The target was the alpha subunit of bothrojaracin, a snaclec protein from the venom of the pit viper Bothrops jararaca.

Target sequence: DCPSDWSSHEGHCYKFFQQKMNWADAERFCSEQAKGGHLVSFQSDGETDFVVNLVTEKIQSTDLYAWIGLRVQNKEKQCSSKWSDGSSVSYENVVGRTVKKCFALEKEQEFFVWINIYCGQQNPFVCKSPPP

Its site centred on an exposed strand edge, bordered by a helix and by loops bearing aromatic and charged side chains. A 63-residue minibinder paired one of its own strands with this edge and laid a helix alongside.

Starting binder: MLEITYRRGEYVARLNGKLIGRFARVGNIYVFSVEDNIYVVPASPKVREAMLEFFERKVRELQ

Here is the predicted structure of the unmutated complex.
Amino acid sequence: DCPSDWSSHEGHCYKFFQQKMNWADAERFCSEQAKGGHLVSFQSDGETDFVVNLVTEKIQSTDLYAWIGLRVQNKEKQCSSKWSDGSSVSYENVVGRTVKKCFALEKEQEFFVWINIYCGQQNPFVCKSPPP
Amino acid sequence: MLEITYRRGEYVARLNGKLIGRFARVGNIYVFSVEDNIYVVPASPKVREAMLEFFERKVRELQ
């Protein structure tokens, strides 16, 4: 079973944290809250919808972003997230050099997007842990 | 002058000749950039047009 106050979805456990942290601190915090914990990744549209609903329900109206477990990679691996089909993404050539290396969920009018922002920005976040 | 051109599934936006944005499908995601911002969404037919409209709005904001 998932830890107290965590939500279950298809065997994994998720929790939204209103505490604002930079990306690195949030990722470390997730690992400290649950064995195998990380900032959330998305493996399917169903998982994405579940997390988006969780964020929408919990996020304060004054917060525009919630951290997710995706980072810009230069010269080596692309994003650490995995899609349901296992594909990966390279975006070095889409945007030239950028210092905004970390991704967050942001709500746009009719859909959520993942947007790169400064990793030092303090935002709420979502942790994900594997099944017990 | 803002000019948006399309070739081989890629939109490219230029403002006074300077490249300011791109929109394309990469694998199973739509990715676009405007200046140093990168926006990503899972690709599906139902979100393509909305994402393109969003891209166009973002580049137009730079005029």

Nothing here was measured: the structures were predicted, and every binding outcome was inferred from them. Each round swapped binder residues in the incumbent, the best design so far, and was judged against it.

## Round 1: Arg22→Tyr + Asp36→Lys

Arg22 grazed target Asn93 and Val94, while Asp36, in a loop, formed a salt bridge with target Lys100. Predicted binding was much weaker, and the variant could not be placed reliably. Repulsion between the new lysine and target Lys100 was a plausible cause, though neither swap was tested alone.

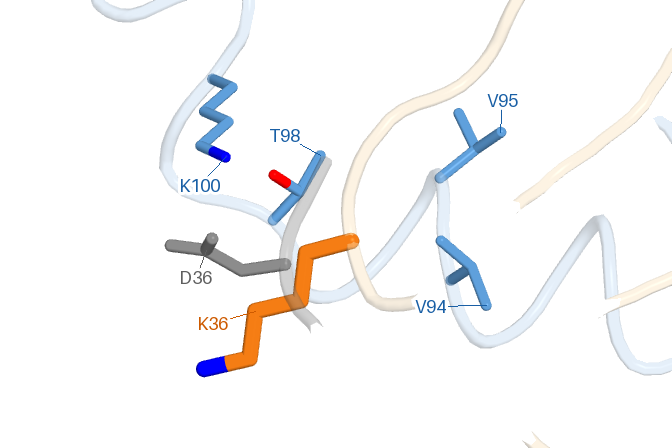
Asp36→Lys, with the old side chain gray, the new one orange, and target Val94, Val95, Thr98 and Lys100 blue. These views use one predicted model apiece and draw its polar contacts as dashes; the text follows the consensus of the predictions, so the two can differ.

## Round 2: Val40→Glu

Val40, on the pairing strand, lay against target Trp114 and hydrogen-bonded to it backbone to backbone. The variant was predicted to bind far more weakly. No dependable pose emerged, probably because burying a carboxylate against an aromatic surface strips it of water without compensation.

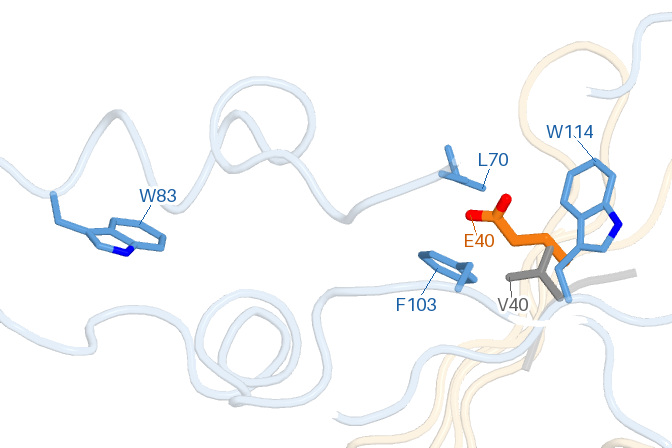
Val40→Glu beside target Leu70, Trp83, Phe103 and Trp114.

## Round 3: Asp36→Ser

Besides its salt bridge, Asp36 made a backbone hydrogen bond to target Asn116. Predicted binding was about the same. Serine kept that bond and hydrogen-bonded to target Thr98 and Lys100, suggesting that a neutral polar group could stand in for the charge.

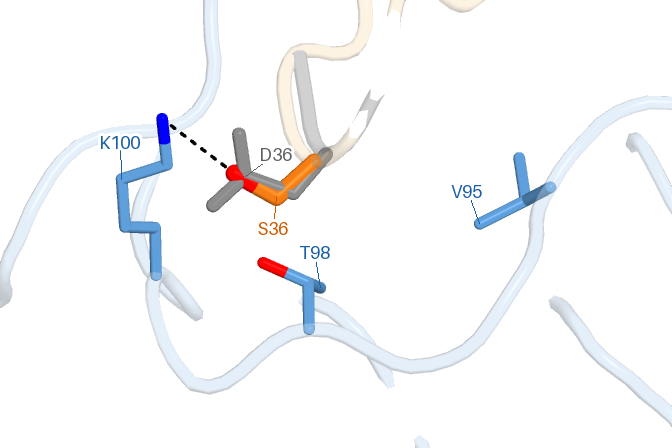
Asp36→Ser near target Val95, Thr98 and Lys100.

## Round 4: Ile38→Gln

Ile38, on the pairing strand, nestled against target Val95, Phe103 and Asn116, bonding to the backbone of the last. With glutamine, predicted binding was weaker. The pose became uncertain; a polar amide presumably suited this largely hydrophobic patch poorly.

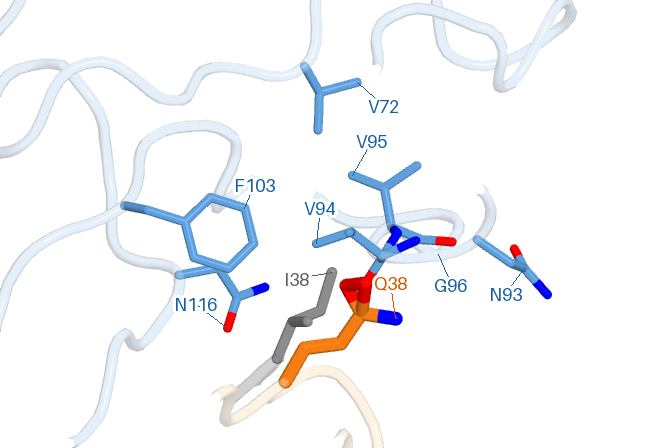
Ile38→Gln among target Val95, Phe103 and Asn116.

## Round 5: Arg57→Leu

From the binder's helix, Arg57 only brushed target Glu108 and Gln109. The swap left predicted binding essentially unchanged. Leucine found no lasting partner, so this side chain apparently contributed little.

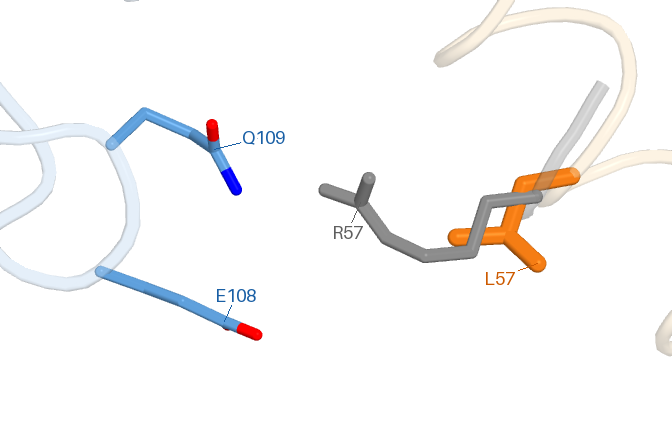
Arg57→Leu near target Glu108 and Gln109.

## Round 6: Val41→Arg

Val41, on the pairing strand, scarcely reached target Phe112. The variant was predicted to bind more tightly and replaced the starting design as incumbent. Arginine formed a salt bridge with target Asp49, lay against target Phe111 and hydrogen-bonded to the backbone of target Phe112. Its length and charge likely engaged an acidic helix beyond valine's reach.

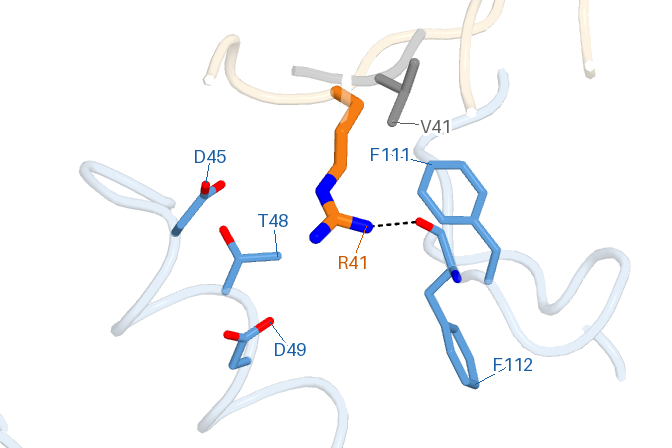
Val41→Arg with target Asp45, Asp49, Phe111 and Phe112.

## Round 7: Ser33→Lys

Ser33, on the neighbouring strand, made glancing contact with target Val94. Predicted binding was weaker. Lysine leaned on target Val95 and hydrogen-bonded to its backbone, while elsewhere binder Arg57 lost a salt bridge to target Glu108. With both gains and losses, the contacts offered no clear explanation.

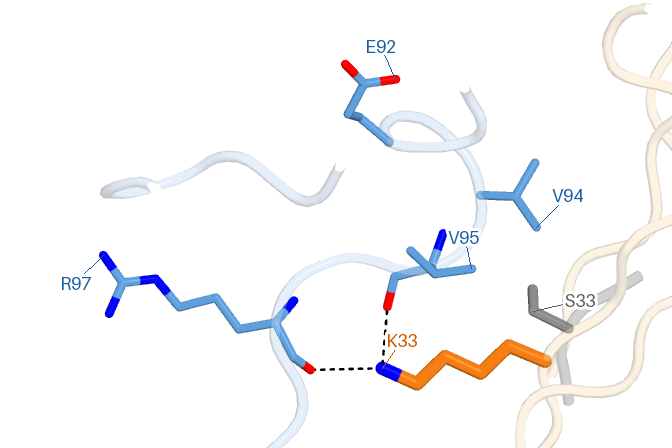
Ser33→Lys near target Glu92, Val94, Val95 and Arg97.

## Round 8: Asp36→Lys + Asn37→Ser

Both old residues held target Lys100, Asp36 by a salt bridge and Asn37 by a hydrogen bond. This variant was predicted to bind much more weakly. The replacements merely skimmed the target, and neither engaged its Lys100. Losing both links while introducing a like charge may have been responsible.

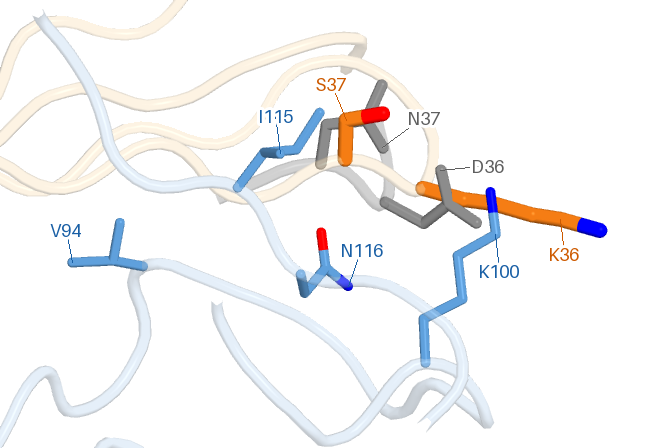
Asp36→Lys + Asn37→Ser beside target Lys100, Ile115 and Asn116.

## Round 9: Pro42→Val + Phe54→Leu

Pro42, on the pairing strand, touched target Trp114; Phe54, on the helix, touched target Glu108 and Val113. Predicted binding was stronger, and both swaps were carried forward. Val42 reached target Phe42 and Ser44 as well as Trp114, Leu54 met target Gln109 and Val113, and binder Arg41 added a salt bridge to target Asp45. Valine's broader packing and preference for strands may have helped, but its share could not be separated from leucine's.

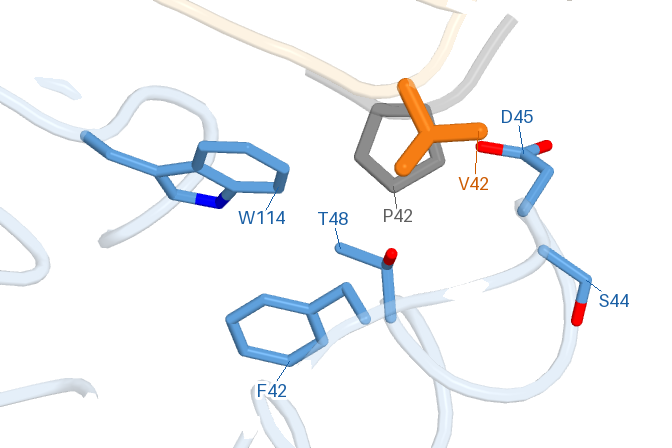
Pro42→Val against target Phe42, Ser44 and Trp114.

## Round 10: Val26→Leu + Ala50→Arg

Val26, farther across the binder's sheet, rested on target Ser90 and Tyr91, and Ala50, in the helix, on target Phe112. Predicted to bind more tightly, the variant became the incumbent. Leu26 spanned target Tyr91 and Val94. Arg50 still touched target Phe112, adding a salt bridge to target Glu110 and a hydrogen bond to the backbone of target Gln109. The gain could have come from nonpolar packing, charge pairing or both.

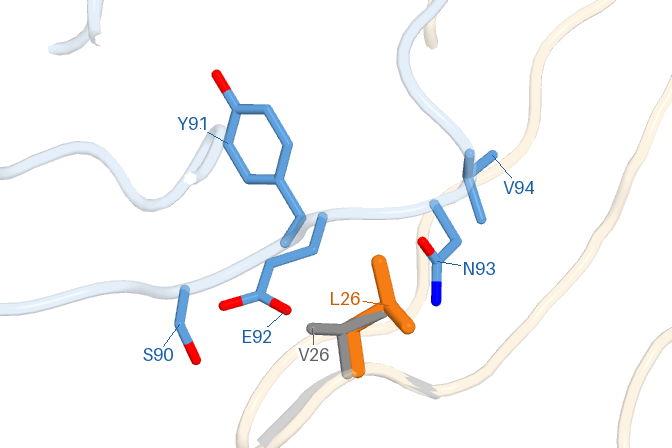
Val26→Leu beside target Ser90, Tyr91 and Val94.

## Round 11: Arg57→Pro

In this incumbent, Arg57 hydrogen-bonded to target Gln109. Proline made predicted binding weaker. It had no stable contact, and binder Leu54 and Lys58 lost their holds on target Val113 and Glu108, respectively. Since leucine had been tolerated earlier, distortion of the helix was a likelier cause than the missing arginine.

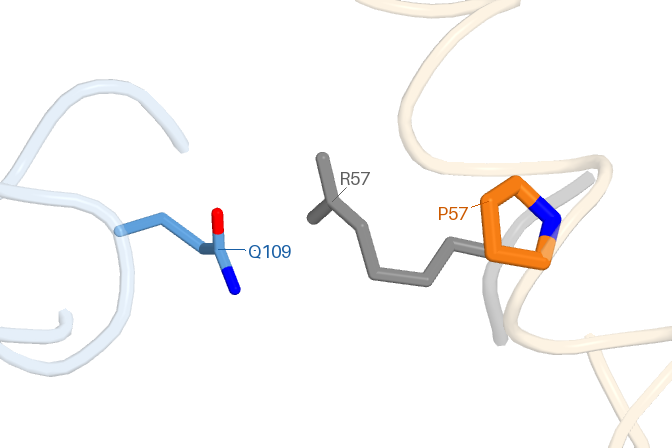
Arg57→Pro near target Gln109.

## Round 12: Ile38→Ser + Val42→Asn

Toward opposite ends of the pairing strand, Ile38 covered target Val95, Phe103 and Asn116, and Val42 covered target Phe42, Ser44 and Trp114. Predicted binding was far weaker, with no trustworthy pose. Together, the polar replacements probably removed hydrophobic support for the strand pairing.

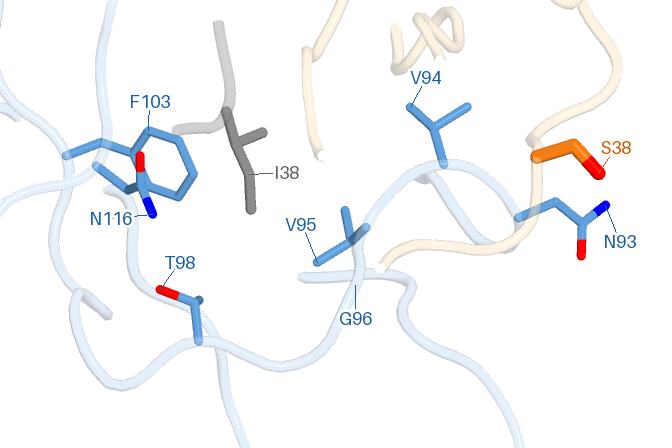
Ile38→Ser, with the variant laid onto the earlier design's pose, near target Val95, Phe103 and Asn116.

## Round 13: Met51→Gln + Leu54→Val

These helix residues both met target Val113, with Met51 also touching target Phe112 and Leu54 target Gln109. The pair of swaps gave much weaker predicted binding. Gln51 lost target Val113, whereas Val54 kept leucine's partners. A less hydrophobic helix face and valine's low helix propensity may both have contributed.

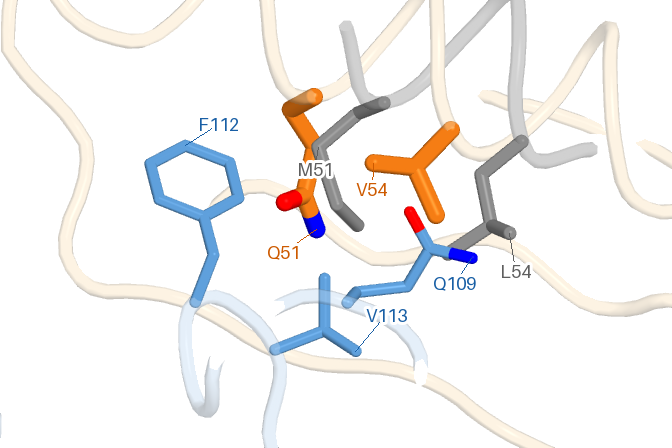
Met51→Gln + Leu54→Val facing target Gln109, Phe112 and Val113.

## Round 14: Val40→Ile

Val40 now sat against target Phe103 and Trp114. Predicted binding held about level, and the incumbent stayed. Isoleucine preserved both contacts and the backbone hydrogen bond, suggesting room for an extra carbon but no reward for it.

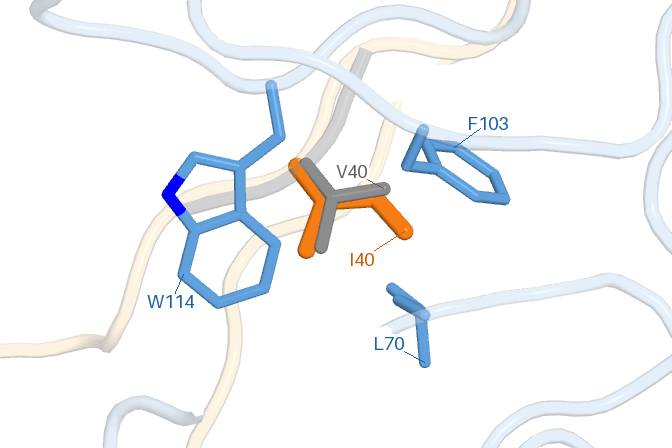
Val40→Ile beside target Leu70, Phe103 and Trp114.

## Round 15: Ile29→Leu

Ile29, in the binder's sheet, contacted target Val89. There was no appreciable change in predicted binding, and the swap was not kept. Leucine touched target Trp114 instead, apparently trading one nonpolar contact for a comparable one.

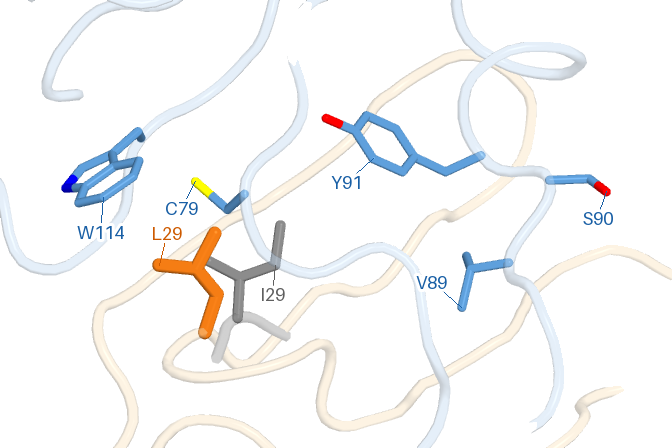
Ile29→Leu near target Val89, Tyr91 and Trp114.

## Round 16: Tyr39→Phe + Met51→His

Tyr39, on the pairing strand, lay against target Ile115, and Met51 against target Phe112 and Val113. The variant was predicted to bind more weakly. Both replacements kept those partners, although binder Arg50 lost its hydrogen bond to the backbone of target Gln109. Histidine, like glutamine, may have fitted less well than flexible, nonpolar methionine, but a role for the lost tyrosine hydroxyl could not be excluded.

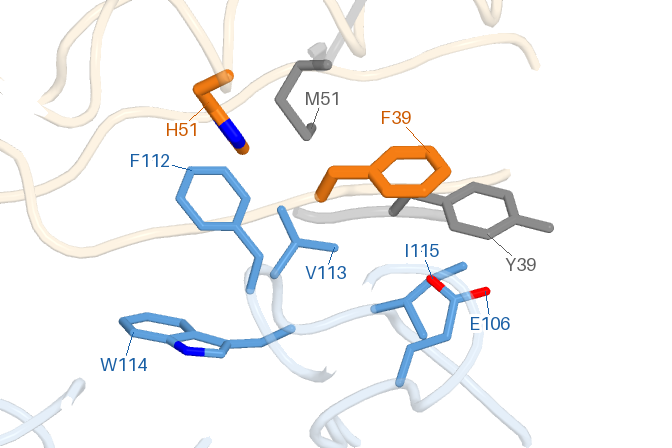
Tyr39→Phe + Met51→His with target Phe112, Val113 and Ile115.

## The final design and its interface

The best design came from round 10 and carried Val26→Leu + Val41→Arg + Pro42→Val + Ala50→Arg + Phe54→Leu. It was predicted to bind far more tightly than the start, through a confidently modelled interface.

Final binder: MLEITYRRGEYVARLNGKLIGRFARLGNIYVFSVEDNIYVRVASPKVRERMLELFERKVRELQ

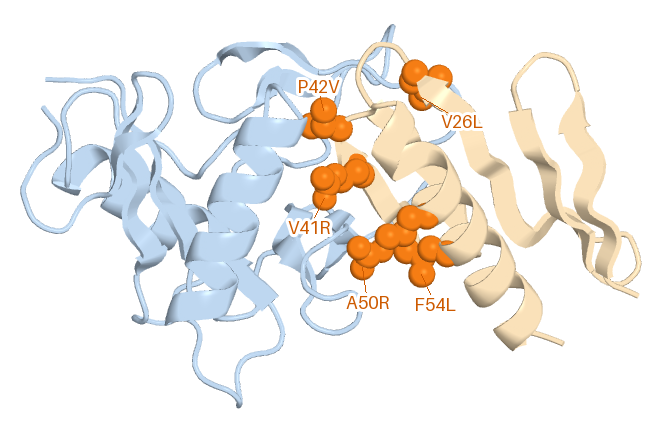
The final complex, with the target pale blue, the binder pale orange, and side chains that differ from the start as orange spheres.

The predictions favored a binder strand paired with the backbone of target Trp114 and Asn116 and supported by branched nonpolar side chains: isoleucine at binder position 38, valine or isoleucine at 40, and valine at 42. Around this core, the best design set Leu26 against target Tyr91 and Val94, and Met51 and Leu54 against target Val113, although positions 26, 42, 51 and 54 were varied only in paired swaps.

At the rim, the predictions favored complementary polar groups: Arg41 toward target Asp45 and Asp49, probably Arg50 toward target Glu110, and aspartate or serine at 36, alongside Asn37, toward target Lys100. They disfavored polar or charged side chains at binder positions 38 and 40, lysine at 33 and proline at 57 in the helix, as well as combinations placing lysine at 36 or a polar residue at 42 or 51.